Interviewer: The target is the KH-like domain of the GTPase Der from Pelodictyon phaeoclathratiforme.

Target sequence: RKISTSVLNKFLEEALSHTHPSTKSGKELKIKYMTQINAAWPVFAFFCNDPLLVQANFRKFLENKLREHFSLEGVPISMRFMQK

Starting binder sequence: SEDEEIAEELYELIESGEISREDVKKIIRIARRLARRAMNKKNVSPEEKRRILKILRDIIEELEKALAVAATKENKELIKVVIKELKMILKKIQ

This is the structural model for those sequences.
């Protein structure tokens, strides 16, 4: 199953509307957009200002939201954060 | 950027869902090269060592996902071999 980039980015906007991720430096993490990579299981790429700002608690928050929204509970998924 | 290209190449191999014997050899060869760099205190910064450790841990995590979806016993056994070798390599660096 491949989820369109349009659907994914609507989800992303909604997921981030109520949450601002904390960072160690205090610098704001900006996730610009996401897409799904063609692979043997769901692999999602997130394009952001600085992947090093992504903390474990924020990564887990996104993972939980993604699994809930797209019914991926119990499914192996991968999330990659890439600099744009 | 060289490390990012190396990691991307490994991700593509693993995420294809089919890991061949040649892929196993390539992944292990690359992991051993990274480990040799991380253990060379003369030429490696603490930041570079941390980056290499993160790459290796992330690749192991990705291999575990490949294992969870592997369809054949042969593919599962090949993935287990790579995971075991990478864990041993990671332990040597730490």
């Amino acid at each position: 199953r491949k989820i369109s980039t349009s659907v994914l980015n609507k989800f992303l906007e909604e997921a981030l509307s109520h949450t601002h991720p904390s960072t160690k430096s205090g610098k704001e993490l900006k996730i610009k957009y996401m897409t799904q990579i063609n692979a043997a299981w769901p692999v999602f790429a997130f394009f952001c200002n600085d992947p090093l700002l992504v903390q474990a608690n924020f990564r887990k928050f996104l993972e939980n939201k993604l699994r809930e929204h797209f019914s991926l509970e119990g499914v192996p998924i991968s999330m990659r954060f890439m600099q744009k | 950027s060289e490390d990012e290209e190396i990691a991307e190449e490994l991700y593509e191999l693993i995420e294809s869902g089919e890991i061949s014997r040649e892929d196993v050899k390539k992944i292990i060869r690359i992991a051993r090269r990274l480990a040799r760099r991380a253990m060379n205190k003369k030429n490696v910064s603490p930041e570079e060592k941390r980056r290499i450790l993160k790459i290796l841990r992330d690749i192991i995590e990705e291999l575990e996902k490949a294992l969870a979806v592997a369809a054949t016993k042969e593919n599962k056994e090949l993935i287990k071999v790579v995971i075991k070798e990478l864990k041993m390599i990671l332990k040597k660096i730490q």

All structures and binding outcomes here are predictions from modelled complexes, not measurements.

Is the binder variant E62L/A68Y favourable or unfavourable for binding?

Designer: Strongly unfavourable, by prediction. The binder's Glu62, in helix 3, lies against target Trp41 and hydrogen-bonds to target Ser78, while its Ala68 grazes target Pro76. The variant has no reliable placement. A leucine side chain cannot make that hydrogen bond, though the bulky tyrosine may also matter. The starting design stays as the template.

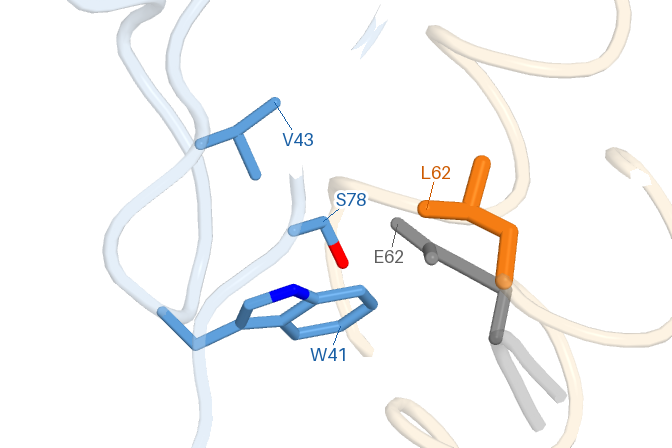
E62L, with the old side chain gray, the new one orange, and target Trp41, Val43 and Ser78 blue. Each close-up shows one of several predicted models, with close polar atoms joined by dashes; the text counts only contacts that most of the models share.

Interviewer: True or false: Y11F/E62D weakens binding.

Designer: False, predicted binding becomes much stronger. In binder helix 1, Phe11 rests on target Arg80 just as tyrosine did. The shorter Asp62 keeps the hydrogen bond to target Ser78 but leaves Trp41. Elsewhere, binder Arg51 gains a salt bridge to target Asp50 and contact with Leu52. The helix may sit better, but neither mutation can take sole credit. This becomes the template.

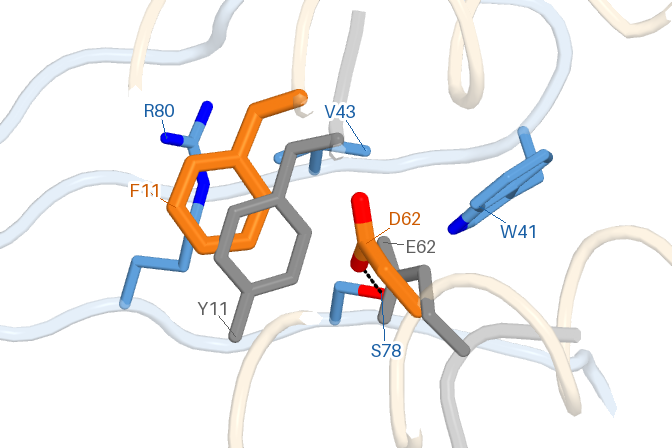
Y11F/E62D with target Trp41, Val43, Ser78 and Arg80.

Interviewer: Assume F11Q/E47W/E61Q/K65I is introduced. Is binding predicted to drop?

Designer: Yes, sharply, and no dependable pose emerges. In the template, binder Phe11 contacts target Arg80, binder Glu47 sits near target Asp50, and binder Glu61 pairs with target Arg59. The binder's Lys65 lies against target Trp41 and Pro76 and hydrogen-bonds to the Ile77 backbone, which isoleucine's side chain cannot do. Several losses could contribute.

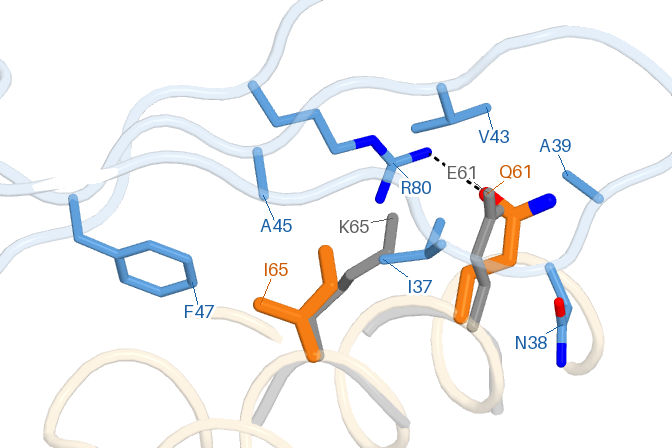
E61Q/K65I, with the old binder laid onto the new pose, near target Ile37, Val43, Phe47 and Arg80.

Interviewer: Is E15L/E47Y/R51M/E61Q favourable or unfavourable?

Designer: Neither; it looks neutral in the model, so the template stays. The binder's Glu15, Arg51 and Glu61 give up salt bridges to target Arg80, Asp50 and Arg59. In exchange, its Leu15 reaches target Ile37, its Tyr47 hydrogen-bonds to target Asp50, and its Met51 contacts target Pro51 and Leu52. Gains and losses may cancel.

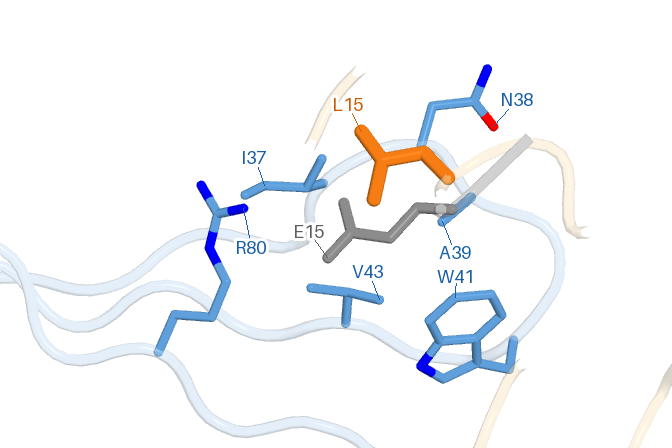
E15L with target Ile37, Ala39, Trp41, Val43 and Arg80.

Interviewer: True or false: R51I/D62N makes a weaker binder.

Designer: True, it is predicted to be far weaker, with no trustworthy pose. Binder Ile51 cannot replace arginine's salt bridge to target Asp50. Binder Asn62 could in principle still hydrogen-bond to target Ser78, but it lacks aspartate's charge. Either change might be responsible.

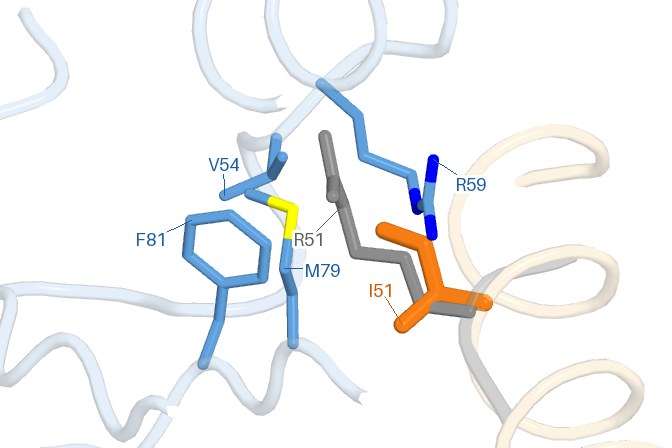
R51I, with the old binder laid onto the new pose, near target Val54, Arg59, Met79 and Phe81.

Interviewer: With R50M/K65Y, is binding predicted to drop?

Designer: Yes, steeply, and the binder's position becomes uncertain. Its Arg50 only brushes target Leu52, whereas its Lys65 engages target Trp41, Pro76 and Ile77. I suspect the loss of lysine, whose slender chain combines packing with a hydrogen-bonding tip, but the two mutations are not separated.

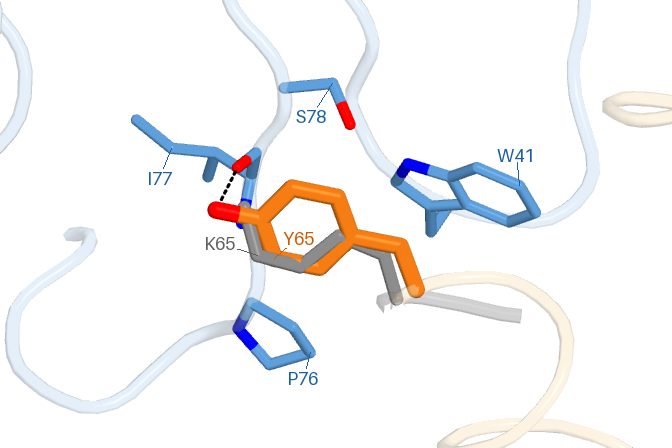
K65Y with target Trp41, Pro76, Ile77 and Ser78.

Interviewer: Is E15Y/S20T favourable or unfavourable?

Designer: Slightly favourable in the prediction. In binder helix 1, Tyr15 loses glutamate's salt bridge to target Arg80 but keeps the backbone hydrogen bond with Ala40 and the packing on Ala39, Trp41 and Val43, adding Ile37. A ring plausibly suits this nonpolar patch. Binder loop position 20 makes no lasting contact either way. Both mutations enter the template.

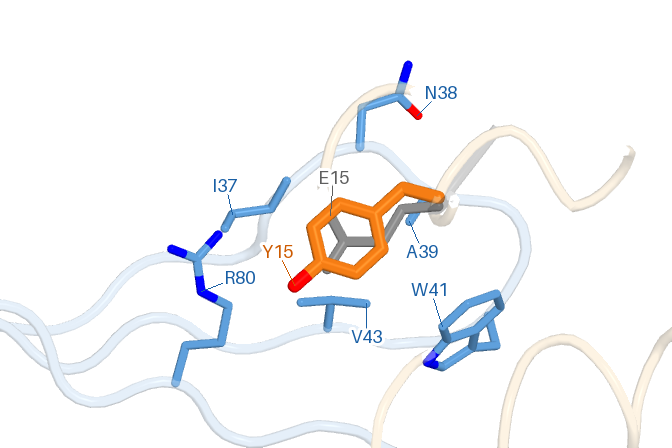
E15Y with target Ile37, Ala39, Trp41, Val43 and Arg80.

Interviewer: True or false: F11E/K65V weakens binding.

Designer: True, predicted binding is far weaker, and the model finds no convincing arrangement. Binder Glu11 removes the ring from target Arg80, and binder Val65 cannot supply lysine's hydrogen bond to target Ile77. Offering that arginine an opposite charge is apparently not enough to compensate.

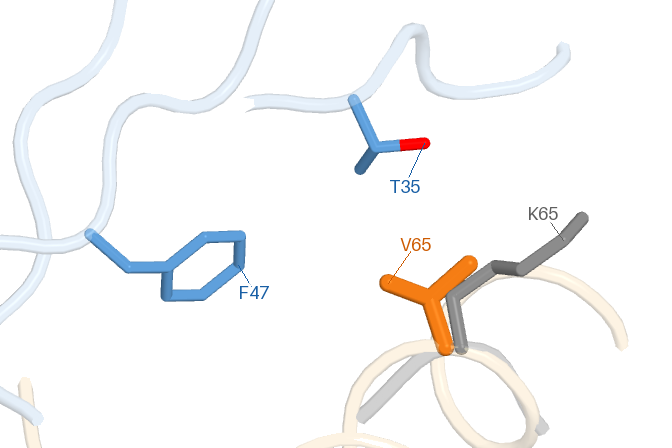
K65V, with the old binder laid onto the new pose, near target Thr35 and Phe47.

Interviewer: Suppose K42G/E47R goes in. Is binding expected to fall?

Designer: No, it should stay level. In binder helix 3, Arg47 turns a like-charge encounter with target Asp50 into a salt bridge, touches Leu52 and hydrogen-bonds to Gln83. However, binder Arg51 loses its own bridge to Asp50, so one arginine may simply displace the other. Binder loop position 42 stays off the interface. The template is unchanged.

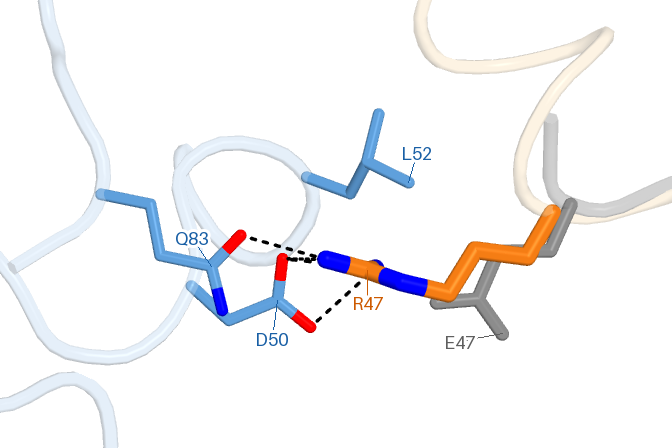
E47R with target Asp50, Leu52 and Gln83.

Interviewer: Is E8G/E47M favourable or unfavourable?

Designer: Unfavourable, as modelled. Binder Gly8 loses glutamate's salt bridge to target Arg80 and may loosen helix 1. Binder Met47 removes the like charge near target Asp50 but hardly reaches Leu52. The binder's Arg51 also lets go of those two residues, and its Tyr15 leaves target Ile37.

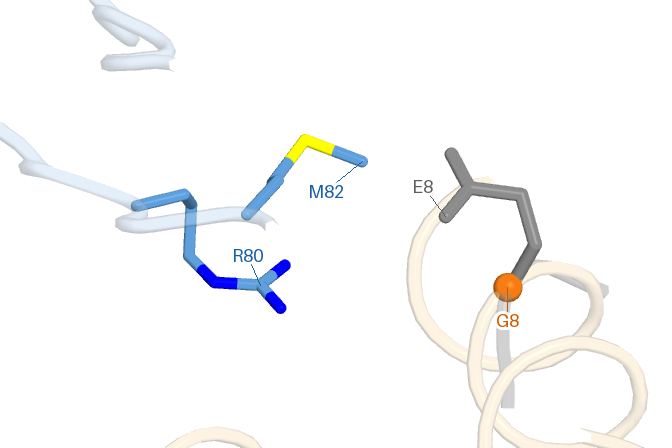
E8G with target Arg80 and Met82.

Interviewer: True or false: R51Y/K54M/I59A/M88K makes a weaker binder.

Designer: False, it is predicted to be stronger. Binder Tyr51 trades arginine's contacts with target Asp50 and Leu52 for packing on Pro51. Binder Met54 keeps lysine's contact with that proline but leaves Leu52. The binder's Asp58 takes over from its Glu61 in pairing with target Arg59, and its Glu8 loses the bridge to target Arg80. Binder positions 59 and 88 make no steady contact. Uncharged side chains may suit the proline, though no mutation is isolated. All four join the template.

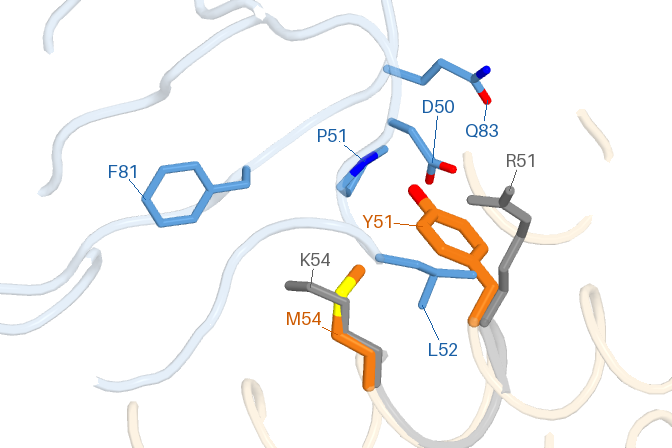
R51Y/K54M with target Asp50, Pro51 and Leu52.

Interviewer: Assume Y15E/K65R is introduced. Is binding predicted to drop?

Designer: Yes, it is predicted to drop. Binder Glu15 regains the salt bridge to target Arg80 but loses Ile37. Binder Arg65 preserves lysine's contacts and adds packing on target Ile77. Losing the ring may hurt, or arginine may carry a cost the contacts do not reveal.

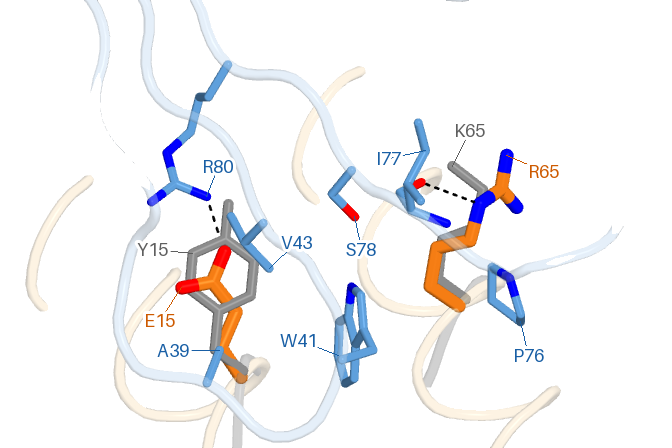
Y15E/K65R with target Trp41, Pro76, Ile77 and Arg80.

Interviewer: Is F11K/Y15E favourable or unfavourable?

Designer: The prediction is very unfavourable, with no reliable pose. The binder loses both rings that touch target Arg80, and its Lys11 would bring a like charge near that arginine. Other designs with Glu15 keep their pose, which suggests that Lys11, or the combination, causes the larger loss.

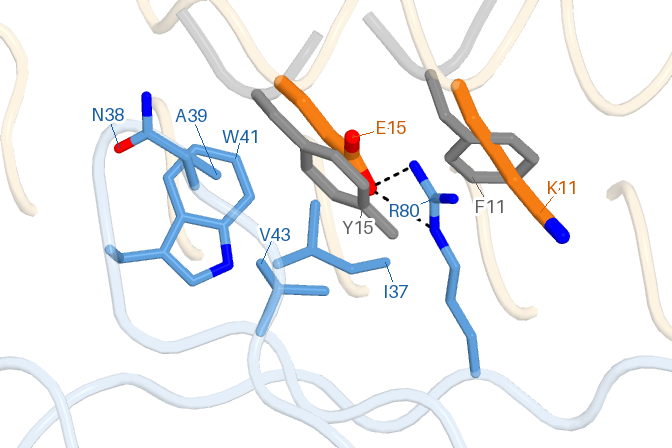
F11K/Y15E with target Ile37, Trp41, Val43 and Arg80.

Interviewer: True or false: N43K/E47H weakens binding.

Designer: False; computed binding barely shifts, and the template stays. Binder His47 replaces the like charge beside target Asp50 with a hydrogen bond and contacts Leu52, while binder loop position 43 has no lasting partner. Again, better-looking contacts at position 47 bring no clear gain.

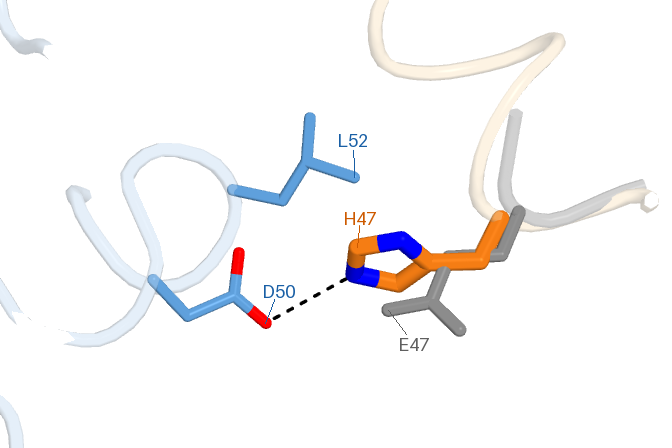
E47H with target Asp50 and Leu52.

Interviewer: With I14W/D62L, is binding expected to fall?

Designer: Yes, a large fall is predicted. Binder Trp14, in helix 1, only skims target Trp41, as isoleucine did. Binder Leu62 lies against target Trp41, Ser78 and Arg80 but loses the Ser78 hydrogen bond, and binder Tyr15 comes off Trp41. Extra packing seems a poor substitute for that polar contact, although the tryptophan could contribute.

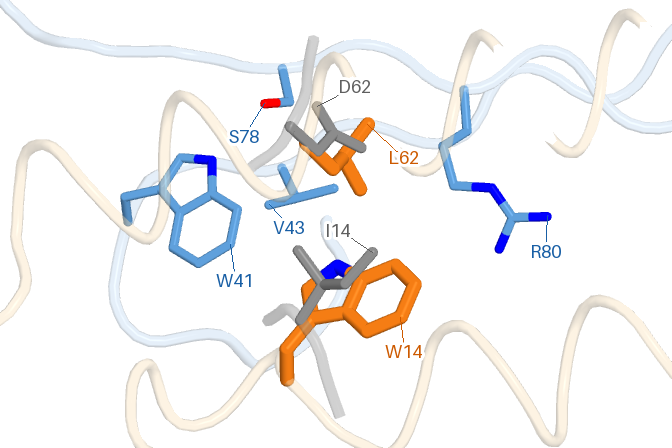
I14W/D62L with target Trp41, Val43, Ser78 and Arg80.

Interviewer: Is A68M/K92E favourable or unfavourable?

Designer: Slightly favourable, by prediction. In binder helix 3, Met68 settles against target Pro76, which alanine scarcely reached. Binder position 92, in helix 4, has no steady contact before or after. The longer nonpolar side chain is a plausible explanation, and both mutations pass into the template.

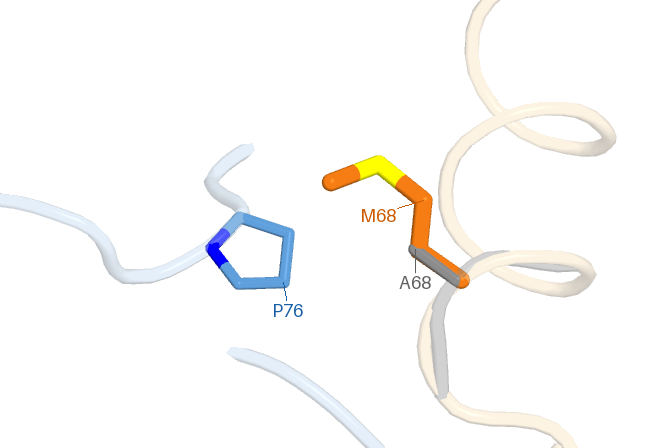
A68M with target Pro76.

Interviewer: True or false: E22K/K42G/S45T/K84R makes a weaker binder.

Designer: False; predicted binding hardly moves. These binder positions, in helix 2, a loop and helix 4, make no lasting target contact in either form. Binder Tyr51 slips off target Pro51 without evident cost. The template is kept.

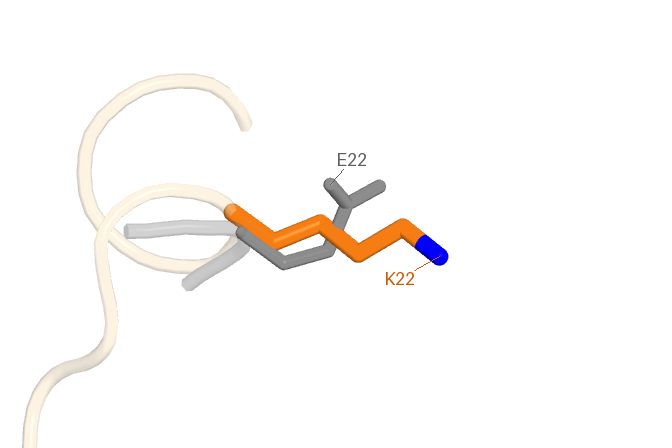
E22K, with no target residue close enough to draw.

Interviewer: Assume E4T/M54N is introduced. Is binding predicted to drop?

Designer: Yes, modelled binding weakens. Binder Thr4, in helix 1, loses only a glancing contact with target Gln83. Binder Asn54 gives up methionine's packing on target Pro51 and just brushes Leu52. A short polar side chain probably covers the proline less well.

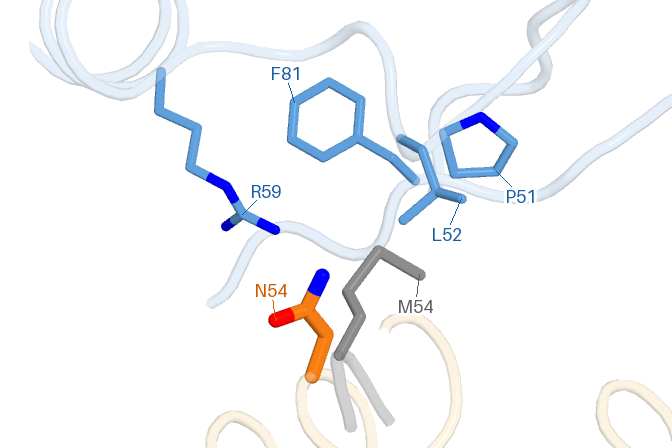
M54N with target Pro51, Leu52, Arg59 and Phe81.

Interviewer: Which design is best overall?

Designer: The template carrying Y11F/E15Y/S20T/R51Y/K54M/I59A/E62D/A68M/M88K/K92E. It is predicted to bind far better than the start, with a confidently modelled interface.

Final sequence: SEDEEIAEELFELIYSGEITREDVKKIIRIARRLARRAMNKKNVSPEEKRYILMILRDAIEDLEKALMVAATKENKELIKVVIKELKKILKEIQ

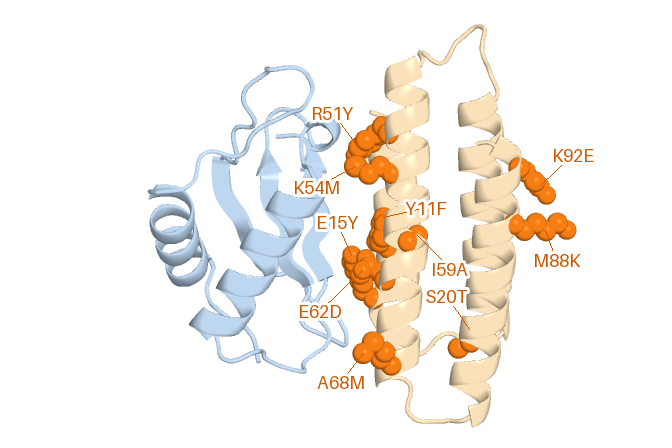
The final complex, with the target pale blue, the binder pale orange, and side chains that differ from the start as orange spheres.

Interviewer: What does this target want from a binder?

Designer: In binder helix 1, the predictions favour two aromatics: Phe11 against target Arg80, and Tyr15 across target Ile37, Ala39, Trp41, Val43 and Arg80, with a backbone hydrogen bond to Ala40.

In helix 3, they favour a short acid, Asp62, hydrogen-bonded to target Ser78, and Lys65 reaching past target Trp41 and Pro76 to the Ile77 backbone. The binder's Ala66 and Val69 add nonpolar contact with target Trp41, and its Met68 with target Pro76. Earlier in that helix, binder Tyr51 and Met54 cover target Pro51, binder Arg50 rests on target Leu52, and binder Asp58 pairs with target Arg59.

They disfavour variants with glutamine or a charged residue at binder position 11, leucine or asparagine at 62, or a replacement for Lys65, as well as those carrying Gly8 or Asn54. Extra contacts at position 47 show no clear benefit. Every variant combines mutations, so these preferences for single positions remain inferences.